The nanobody covered a surface of a halobacterial thiol-disulfide isomerase/thioredoxin that ran from a cysteine-bearing loop, across short helical segments, to an extended loop with exposed backbone. All structures were modelled, and every outcome was a prediction drawn from the modelled interface, not a measurement.

Target sequence: MNGAFEKPHRLDTGDELDDLVADHDVVLVDFYTKGCTLCQSIEPVVGNVARATDATVAMLNPQTDLDLVEEYDIQSVPTLLLFEGGEPVARMASGFEGTESVVVFVTENSSAERR

Starting nanobody: EVQLVESGGGVVQPGGSLRLSCAASGFPVGDNVMYWYRQAAGIERELIASIDPDGITYYVDSVKGRFTISRDNSENTMYLQMNSLRAEDTGLYYCAKLHLIPINPGPESFRVRVVWGQGTLVTVSS

A model of the two together, with the target as the first chain:
């Protein structure tokens, strides 16, 4: 039986990110750019995480708000940044990861649980 | 190696005009999304305009209709034409880009770095 979930949010600004992390307990953010093949390969993975956990999932291209790169010290794409209580708590920037690896990352580093 | 240098700032009266330039080196402006930001004293800098490789432009509402972003790919330079200037437009104007450096060897991923110019000061005063 499928449970209800939100599809990944597509964010355009740091203000939208601030609002999202303030409104939800655990948020996983996928930082990506156009022309990044690995970023494209990870997009279905973060979609699966949104279905498999109770974390809120978002995608953000920092080209829409360059201040985010410096604010969150984004040094590469793709980067997964995990927020809890409005604060960054963990990041994963190690290349391609499958769904189970990201689910474990989310659940081990936050209060989010598997669905 | 990758550099941006702004010029064209100065002092102008309300209602006046200025044209800012952003000279780029180390990459072609026409293949990149290029940005203008500004920063007034005591405030975080804000995006005001951008232009992508296809020539699609964006403007924040406060400058729409008054400012025009453009580029000259043969001179590798981006411009900001600022008309109908107001006191609220006073600030330090920066051009910027997100610089992507391929990570080798491995899957297609990128190191990223924001490249900022040094800024050019625009003062609108009576």
């Amino acid at each position: 039986m499928n449970g209800a979930f939100e599809k990944p949010h597509r964010l355009d600004t740091g203000d939208e990110l601030d609002d999202l992390v303030a409104d939800h307990d655990v948020v996983l953010v996928d930082f990506y750019t156009k022309g990044c093949t690995l970023c494209q390969s990870i997009e279905p993975v973060v979609g699966n995480v949104a279905r498999a956990t109770d974390a809120t999932v978002a995608m953000l291209n920092p080209q829409t708000d360059l201040d985010l790169v410096e604010e969150y010290d984004i040094q590469s794409v793709p980067t997964l940044l995990l927020f809890e209580g409005g604060e960054p708590v963990a990041r994963m920037a190690s290349g391609f990861e499958g769904t189970e690896s990201v689910v474990v990352f989310v659940t081990e580093n936050s209060s989010a649980e598997r669905r | 190696e990758v550099q941006l240098v702004e010029s064209g700032g100065g002092v102008v009266q309300p209602g006046g005009s200025l044209r800012l330039s952003c000279a780029a080196s180390g990459f072609p402006v026409g293949d990149n999304v290029m940005y203008w930001y500004r920063q007034a004293a005591g405030i975080e800098r804000e995006l005001i305009a951008s232009i992508d490789p296809d020539g699609i432009t964006y403007y924040v509402d406060s400058v729409k209709g008054r400012f025009t972003i453009s580029r000259d790919n043969s001179e590798n330079t981006m411009y900001l034409q600022m008309n109908s200037l107001r006191a609220e437009d006073t600030g330090l104007y920066y051009c910027a880009k997100l610089h992507l450096i391929p990570i080798n060897p491995g899957p297609e991923s990128f190191r990223v770095r924001v490249v900022w110019g040094q800024g050019t000061l625009v003062t609108v005063s009576s």

Numbering is sequential along each chain. Initially, the binder's CDR3 formed backbone hydrogen bonds with target Leu38, Gln75 and Val77, while CDR1 and the framework met the helical patch around target Leu66.

## Mutant 1: V33I and P107G

Binder Val33, in CDR1, had no stable contact, and Pro107, in CDR3, rested against target Leu38. The change seemed to help predicted binding, and both replacements were kept. Ile33 grazed target Gln63, and Gly107 brushed target Gly35 to Thr37. Such faint contacts did not explain the gain.

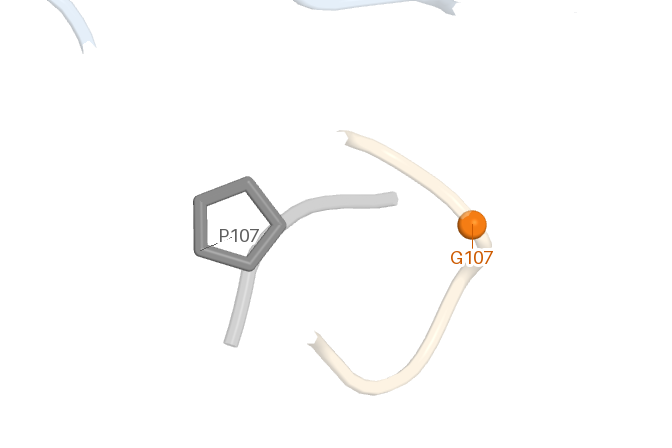
P107G, with the old binder overlaid on the new pose, old side chain gray and new residue orange; target residues, elsewhere blue, are too distant to appear. Here and below, any dashes link polar atoms that lie close in one sampled model; the discussion ignores those that don't recur across predictions.

## Mutant 2: L98M and V112M

In CDR3, Leu98 touched target Gln63 and Leu66, and Val112 lay against target Ile74, Gln75 and Val77. There was reason to expect weaker binding than with mutant 1. Both methionines reached target Pro62, but their flexibility may have cost more than the added contact returned.

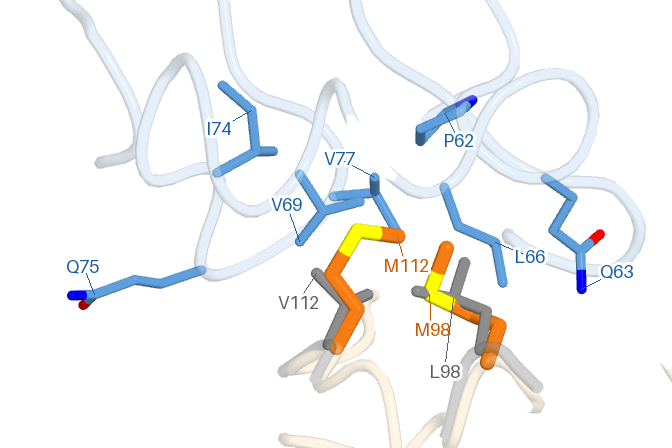
L98M and V112M amid target Pro62, Leu66, Val69 and Ile74.

## Mutant 3: I33V and Y35S

Binder Ile33 grazed target Gln63, while Tyr35 hydrogen-bonded to that residue's backbone and leaned on target Leu66. Following these replacements, the target was predicted to be bound better, making this the best design so far. Ser35 scarcely reached Gln63, but Val33 now settled against it. Removing the bulky ring may have let CDR1 sit more comfortably.

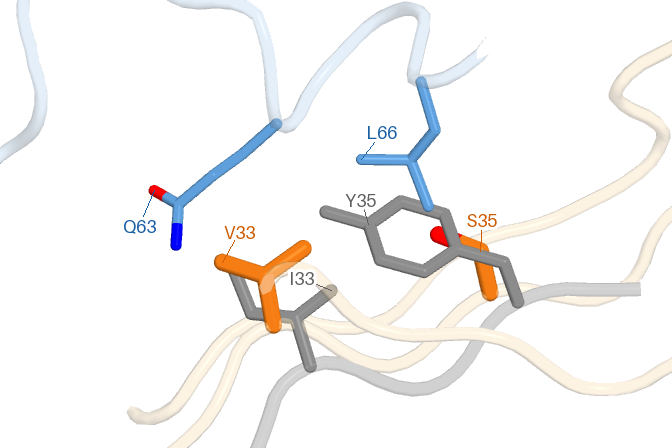
Y35S and I33V beside target Gln63 and Leu66.

## Mutant 4: V33I and V114T

Binder Val33 contacted target Gln63, and Val114, in CDR3, contacted target Leu66 and Val69. The mutant lost predicted affinity relative to mutant 3. Ile33 kept its contact, whereas Thr114 gave up Leu66 and hydrogen-bonded to target Glu70, possibly a poor exchange on a hydrophobic patch.

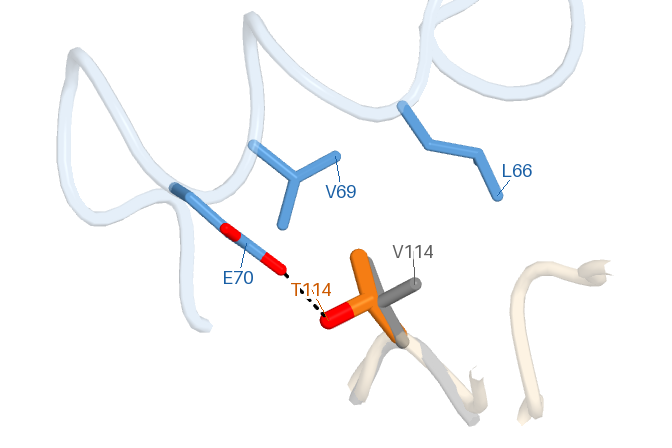
V114T beside target Leu66, Val69 and Glu70.

## Mutant 5: L98I and R111K

In CDR3, Leu98 sat against target Gln63, Leu66 and Val69, and Arg111 skimmed target Gln75 and Ser76. The change seemed to hurt modelled binding badly. Ile98 added target Pro62, Lys111 remained peripheral, and binder Val112 exchanged target Ile74 for Val69. Branching near the backbone at position 98 may have shifted the loop, although neither replacement was tested alone.

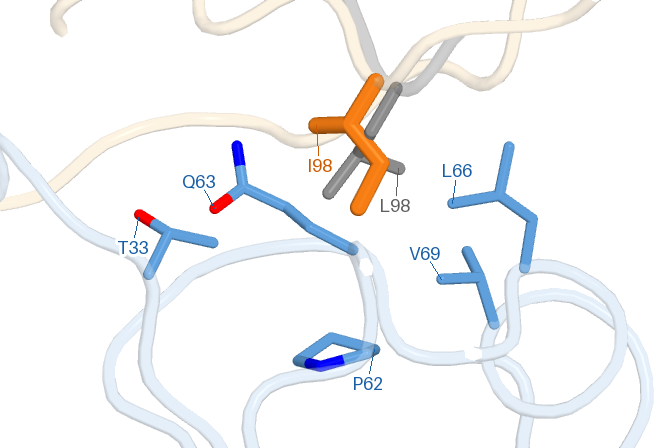
L98I among target Pro62, Gln63, Leu66 and Val69.

## Mutant 6: L98S and G107S

Binder Leu98 occupied the helical patch, and Gly107 brushed target Gly35 and Thr37. Binding was expected to be far weaker than with mutant 3. No reliable pose emerged, so the loss of leucine's hydrophobic bulk was only a plausible cause.

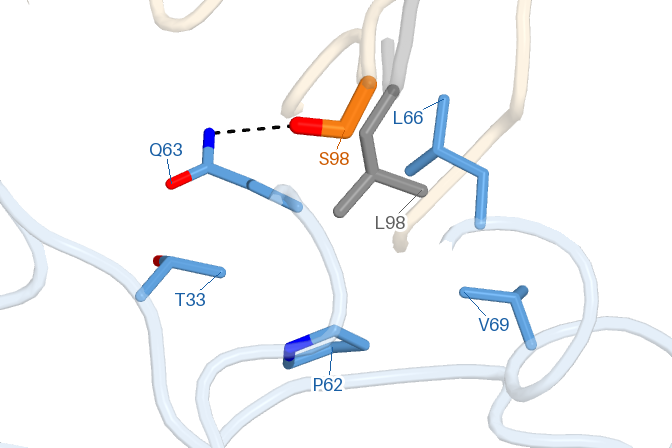
L98S with target Pro62, Gln63, Leu66 and Val69.

## Mutant 7: D54E and V114I

Binder Asp54, in CDR2, had no lasting contact, and Val114 touched target Leu66 and Val69. The target was predicted to be bound better than by mutant 3, and this became the best design so far. Glu54 formed a salt bridge with target Lys34, and Ile114 extended its packing to target Glu70. Each added one carbon while preserving its chemistry, so extra reach at either position could account for the gain.

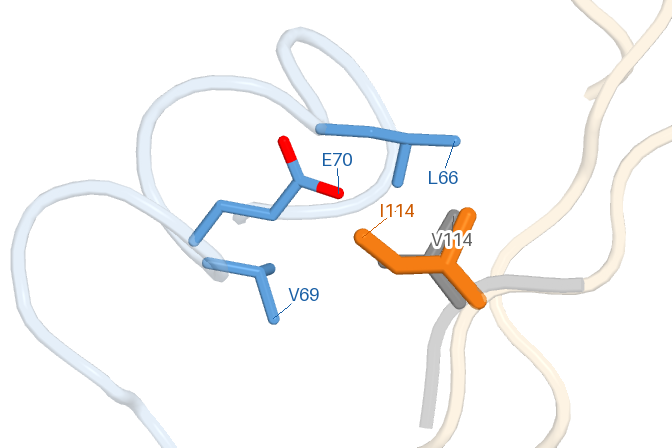
V114I against target Leu66, Val69 and Glu70.

## Mutant 8: P28T and S35Y

In CDR1, Pro28 had no regular partner and Ser35 lightly touched target Gln63. The mutant lost much of mutant 7's predicted affinity. Thr28 stayed unengaged. Tyr35 recovered its hydrogen bond to Gln63 and its contact with target Leu66, but binder Val33 left Gln63, suggesting that the ring altered how CDR1 sat.

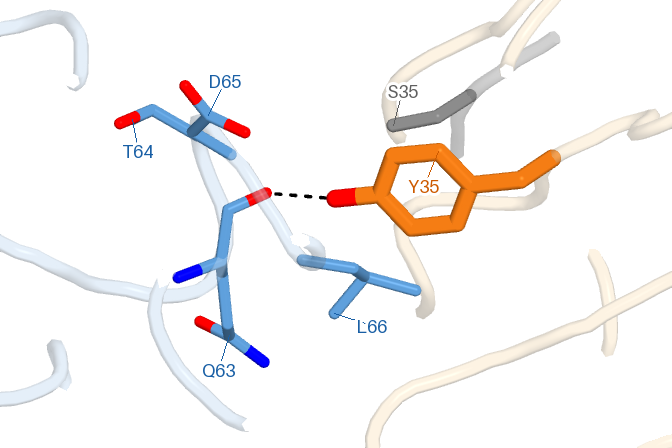
S35Y beside target Gln63 to Leu66.

## Mutant 9: V33I and F110L

Binder Val33 touched target Gln63, while Phe110, in CDR3, covered target Cys36 and Val77. The change seemed to hurt computed binding. Both new residues kept the same partners, and the backbone hydrogen bond to Val77 survived. Leucine perhaps filled this site less fully than an aromatic ring.

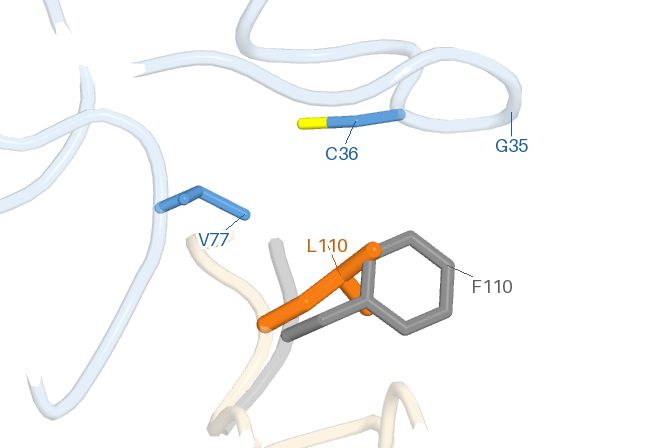
F110L beside target Gly35, Cys36 and Val77.

## Mutant 10: S35Y and F110L

Binder Ser35 grazed target Gln63, and Phe110 lay over target Cys36 and Val77. There was reason to expect much weaker binding than with mutant 7. Leu110 retained both partners, while Tyr35 engaged target Gln63 and Leu66 and binder Val33 again lost its contact. The larger drop than in mutant 9 pointed toward the tyrosine.

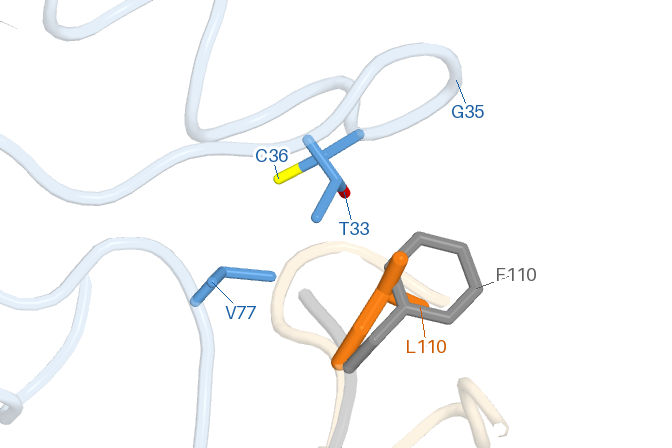
F110L with target Thr33, Gly35, Cys36 and Val77.

## Mutant 11: V33I and S35Y

Binder Val33 rested on target Gln63, which Ser35 only brushed. Following these replacements, the target was predicted to be bound far worse than by the best design so far. Ile33 held Gln63, Tyr35 bonded to its backbone, and binder Trp116 gained a hydrogen bond to target Glu70. Lost packing at position 33 therefore could not fully explain tyrosine's apparent cost.

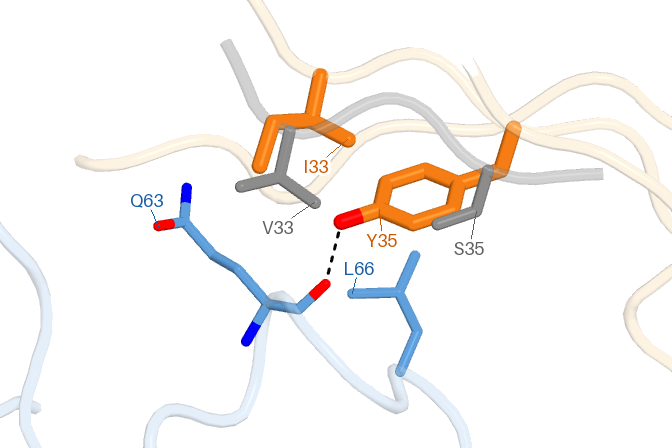
S35Y and V33I beside target Gln63 and Leu66.

## Mutant 12: S35Y and S109G

Binder Ser35 skimmed target Gln63, and Ser109, in CDR3, lay loosely among target Cys36, Leu38, Val77 and Pro78. The mutant lost predicted affinity. Gly109 remained similarly placed and Tyr35 regained its hydrogen bond, but binder Tyr37 and Glu108 lost theirs to target Leu66 and Leu38, respectively. The decline was milder than in the other S35Y mutants, perhaps because glycine let CDR3 adjust.

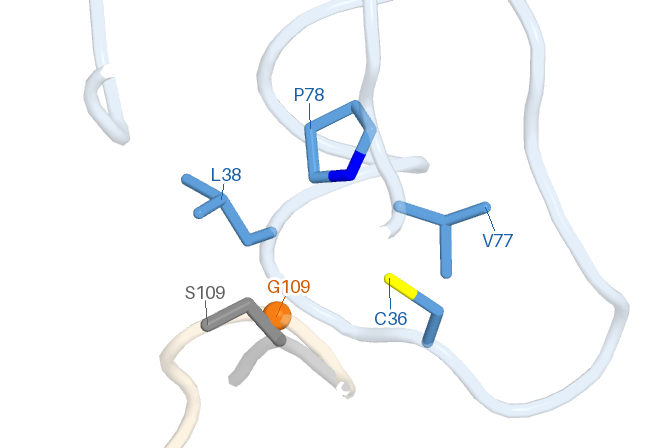
S109G among target Cys36, Leu38, Val77 and Pro78.

## Mutant 13: H99D and F110L

In CDR3, His99 made no persistent contact, while Phe110 covered target Cys36 and Val77. The change seemed to hurt predicted binding. Asp99 found no partner and Leu110 kept the existing ones, again consistent with a preference for the ring.

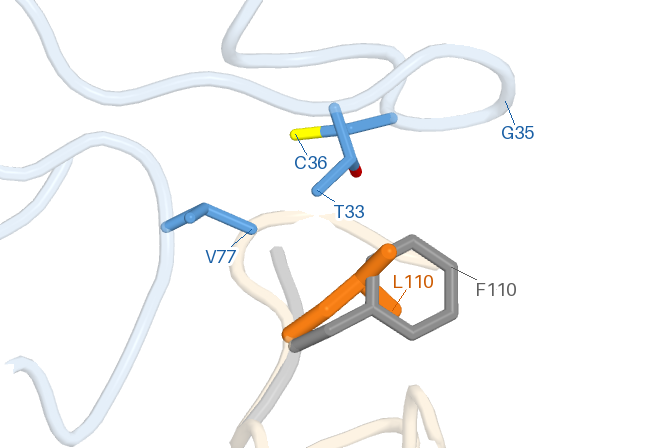
F110L near target Thr33, Gly35, Cys36 and Val77.

## Mutant 14: K97M and L98K

In CDR3, Lys97 grazed target Leu66, and Leu98 nestled against target Gln63, Leu66 and Val69. Binding was expected to be far weaker than with mutant 7. The mutant could not be placed with confidence. Burying a charge against hydrophobic residues would probably be costly, though the replacement at position 97 may also have mattered.

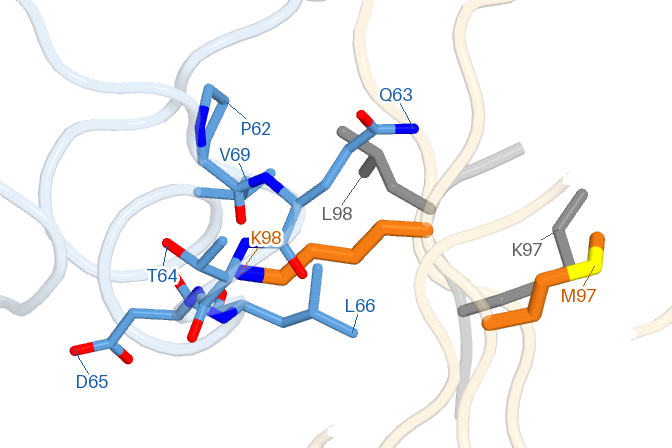
L98K and K97M overlaid on the earlier design's pose, near target Gln63, Leu66 and Val69.

## Mutant 15: I103N and F110D

In CDR3, Ile103 just reached target Ser76, and Phe110 rested on target Cys36 and Val77. The target was predicted to be bound worse than by the best design so far. Asn103 made no stable contact, and Asp110 kept only the backbone bond to Val77. New hydrogen bonds from binder Ser109 to the backbone of target Ala93 and Gly95 apparently did not offset the lost packing.

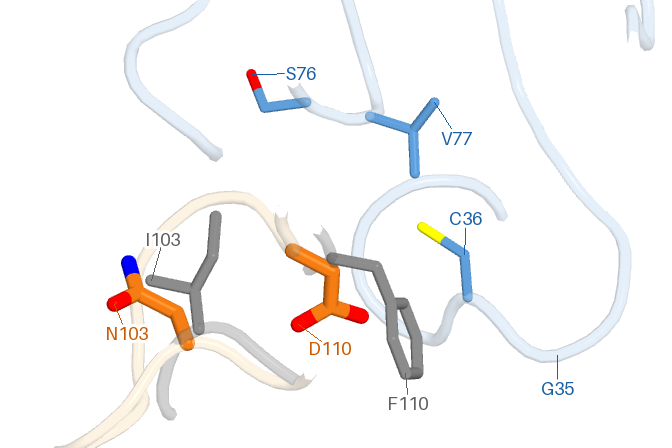
F110D and I103N with target Cys36, Ser76 and Val77.

## Mutant 16: F110L and R111M

Binder Phe110 spanned target Cys36 and Val77, while Arg111 brushed target Gln75 and Ser76. The mutant lost modelled affinity. Met111 stayed peripheral, Leu110 kept its backbone bond to Val77 but packed only against Cys36, and binder Glu108 lost its backbone bond to target Leu38. The smaller side chain at 110 may have anchored the loop less well.

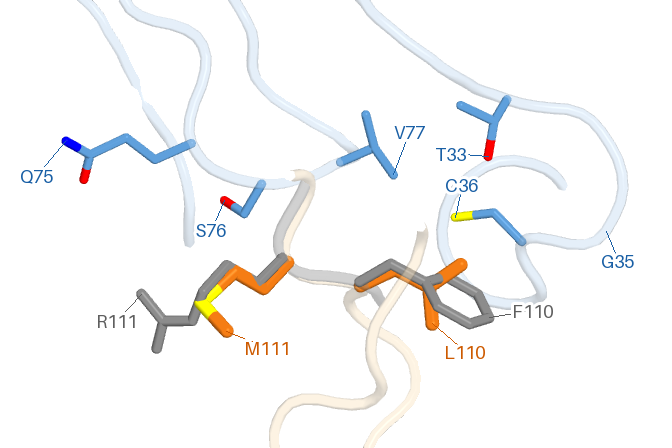
F110L and R111M near target Cys36, Gln75, Ser76 and Val77.

## Mutant 17: G107I and E108D

In CDR3, Gly107 skimmed target Gly35 to Thr37, and Glu108 shared a backbone hydrogen bond with target Leu38. The change seemed to hurt predicted binding. Ile107 had no consistent contact, and Asp108 touched Leu38 without that bond, suggesting a less suitable turn in the loop.

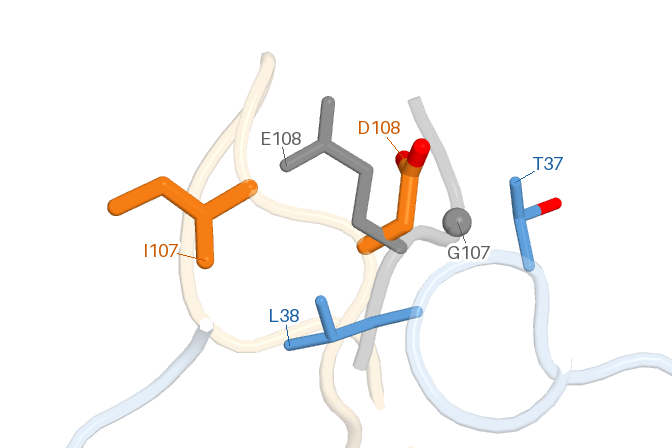
E108D and G107I beside target Thr37 and Leu38.

## What the target favored

The best design overall was mutant 7, which carried Y35S, D54E, P107G and V114I. It had a confidently modelled interface and was predicted to bind far better than the starting nanobody.

Final sequence: EVQLVESGGGVVQPGGSLRLSCAASGFPVGDNVMSWYRQAAGIERELIASIDPEGITYYVDSVKGRFTISRDNSENTMYLQMNSLRAEDTGLYYCAKLHLIPINPGGESFRVRIVWGQGTLVTVSS

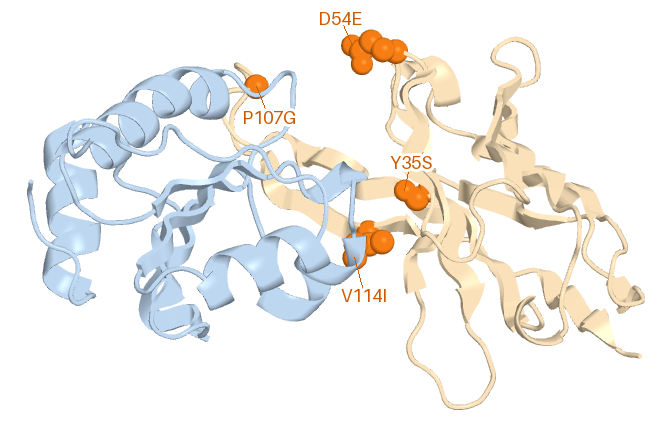
The final complex, with the target pale blue, the binder pale orange and side chains that differ from the start as orange spheres.

The predictions favored a CDR3 held by backbone hydrogen bonds from binder Glu108, Phe110 and Val112 to target Leu38, Val77 and Gln75, with an aromatic ring over target Cys36 and Val77. The patch around target Leu66 and Val69 suited aliphatic side chains of particular shape, leucine at binder position 98 and isoleucine at 114, supported by framework Tyr37. Binder Val33 met target Gln63, binder Leu100 met target Thr33, and a glutamate at 54 reached target Lys34. Small residues were favored at binder positions 35 and 107.

Because replacements came in pairs, individual preferences remained inferences. The predictions most consistently disfavored tyrosine at binder position 35, despite its added hydrogen bond, leucine or aspartate in place of Phe110, and every tested substitute for Leu98, whether polar, charged or merely different in shape.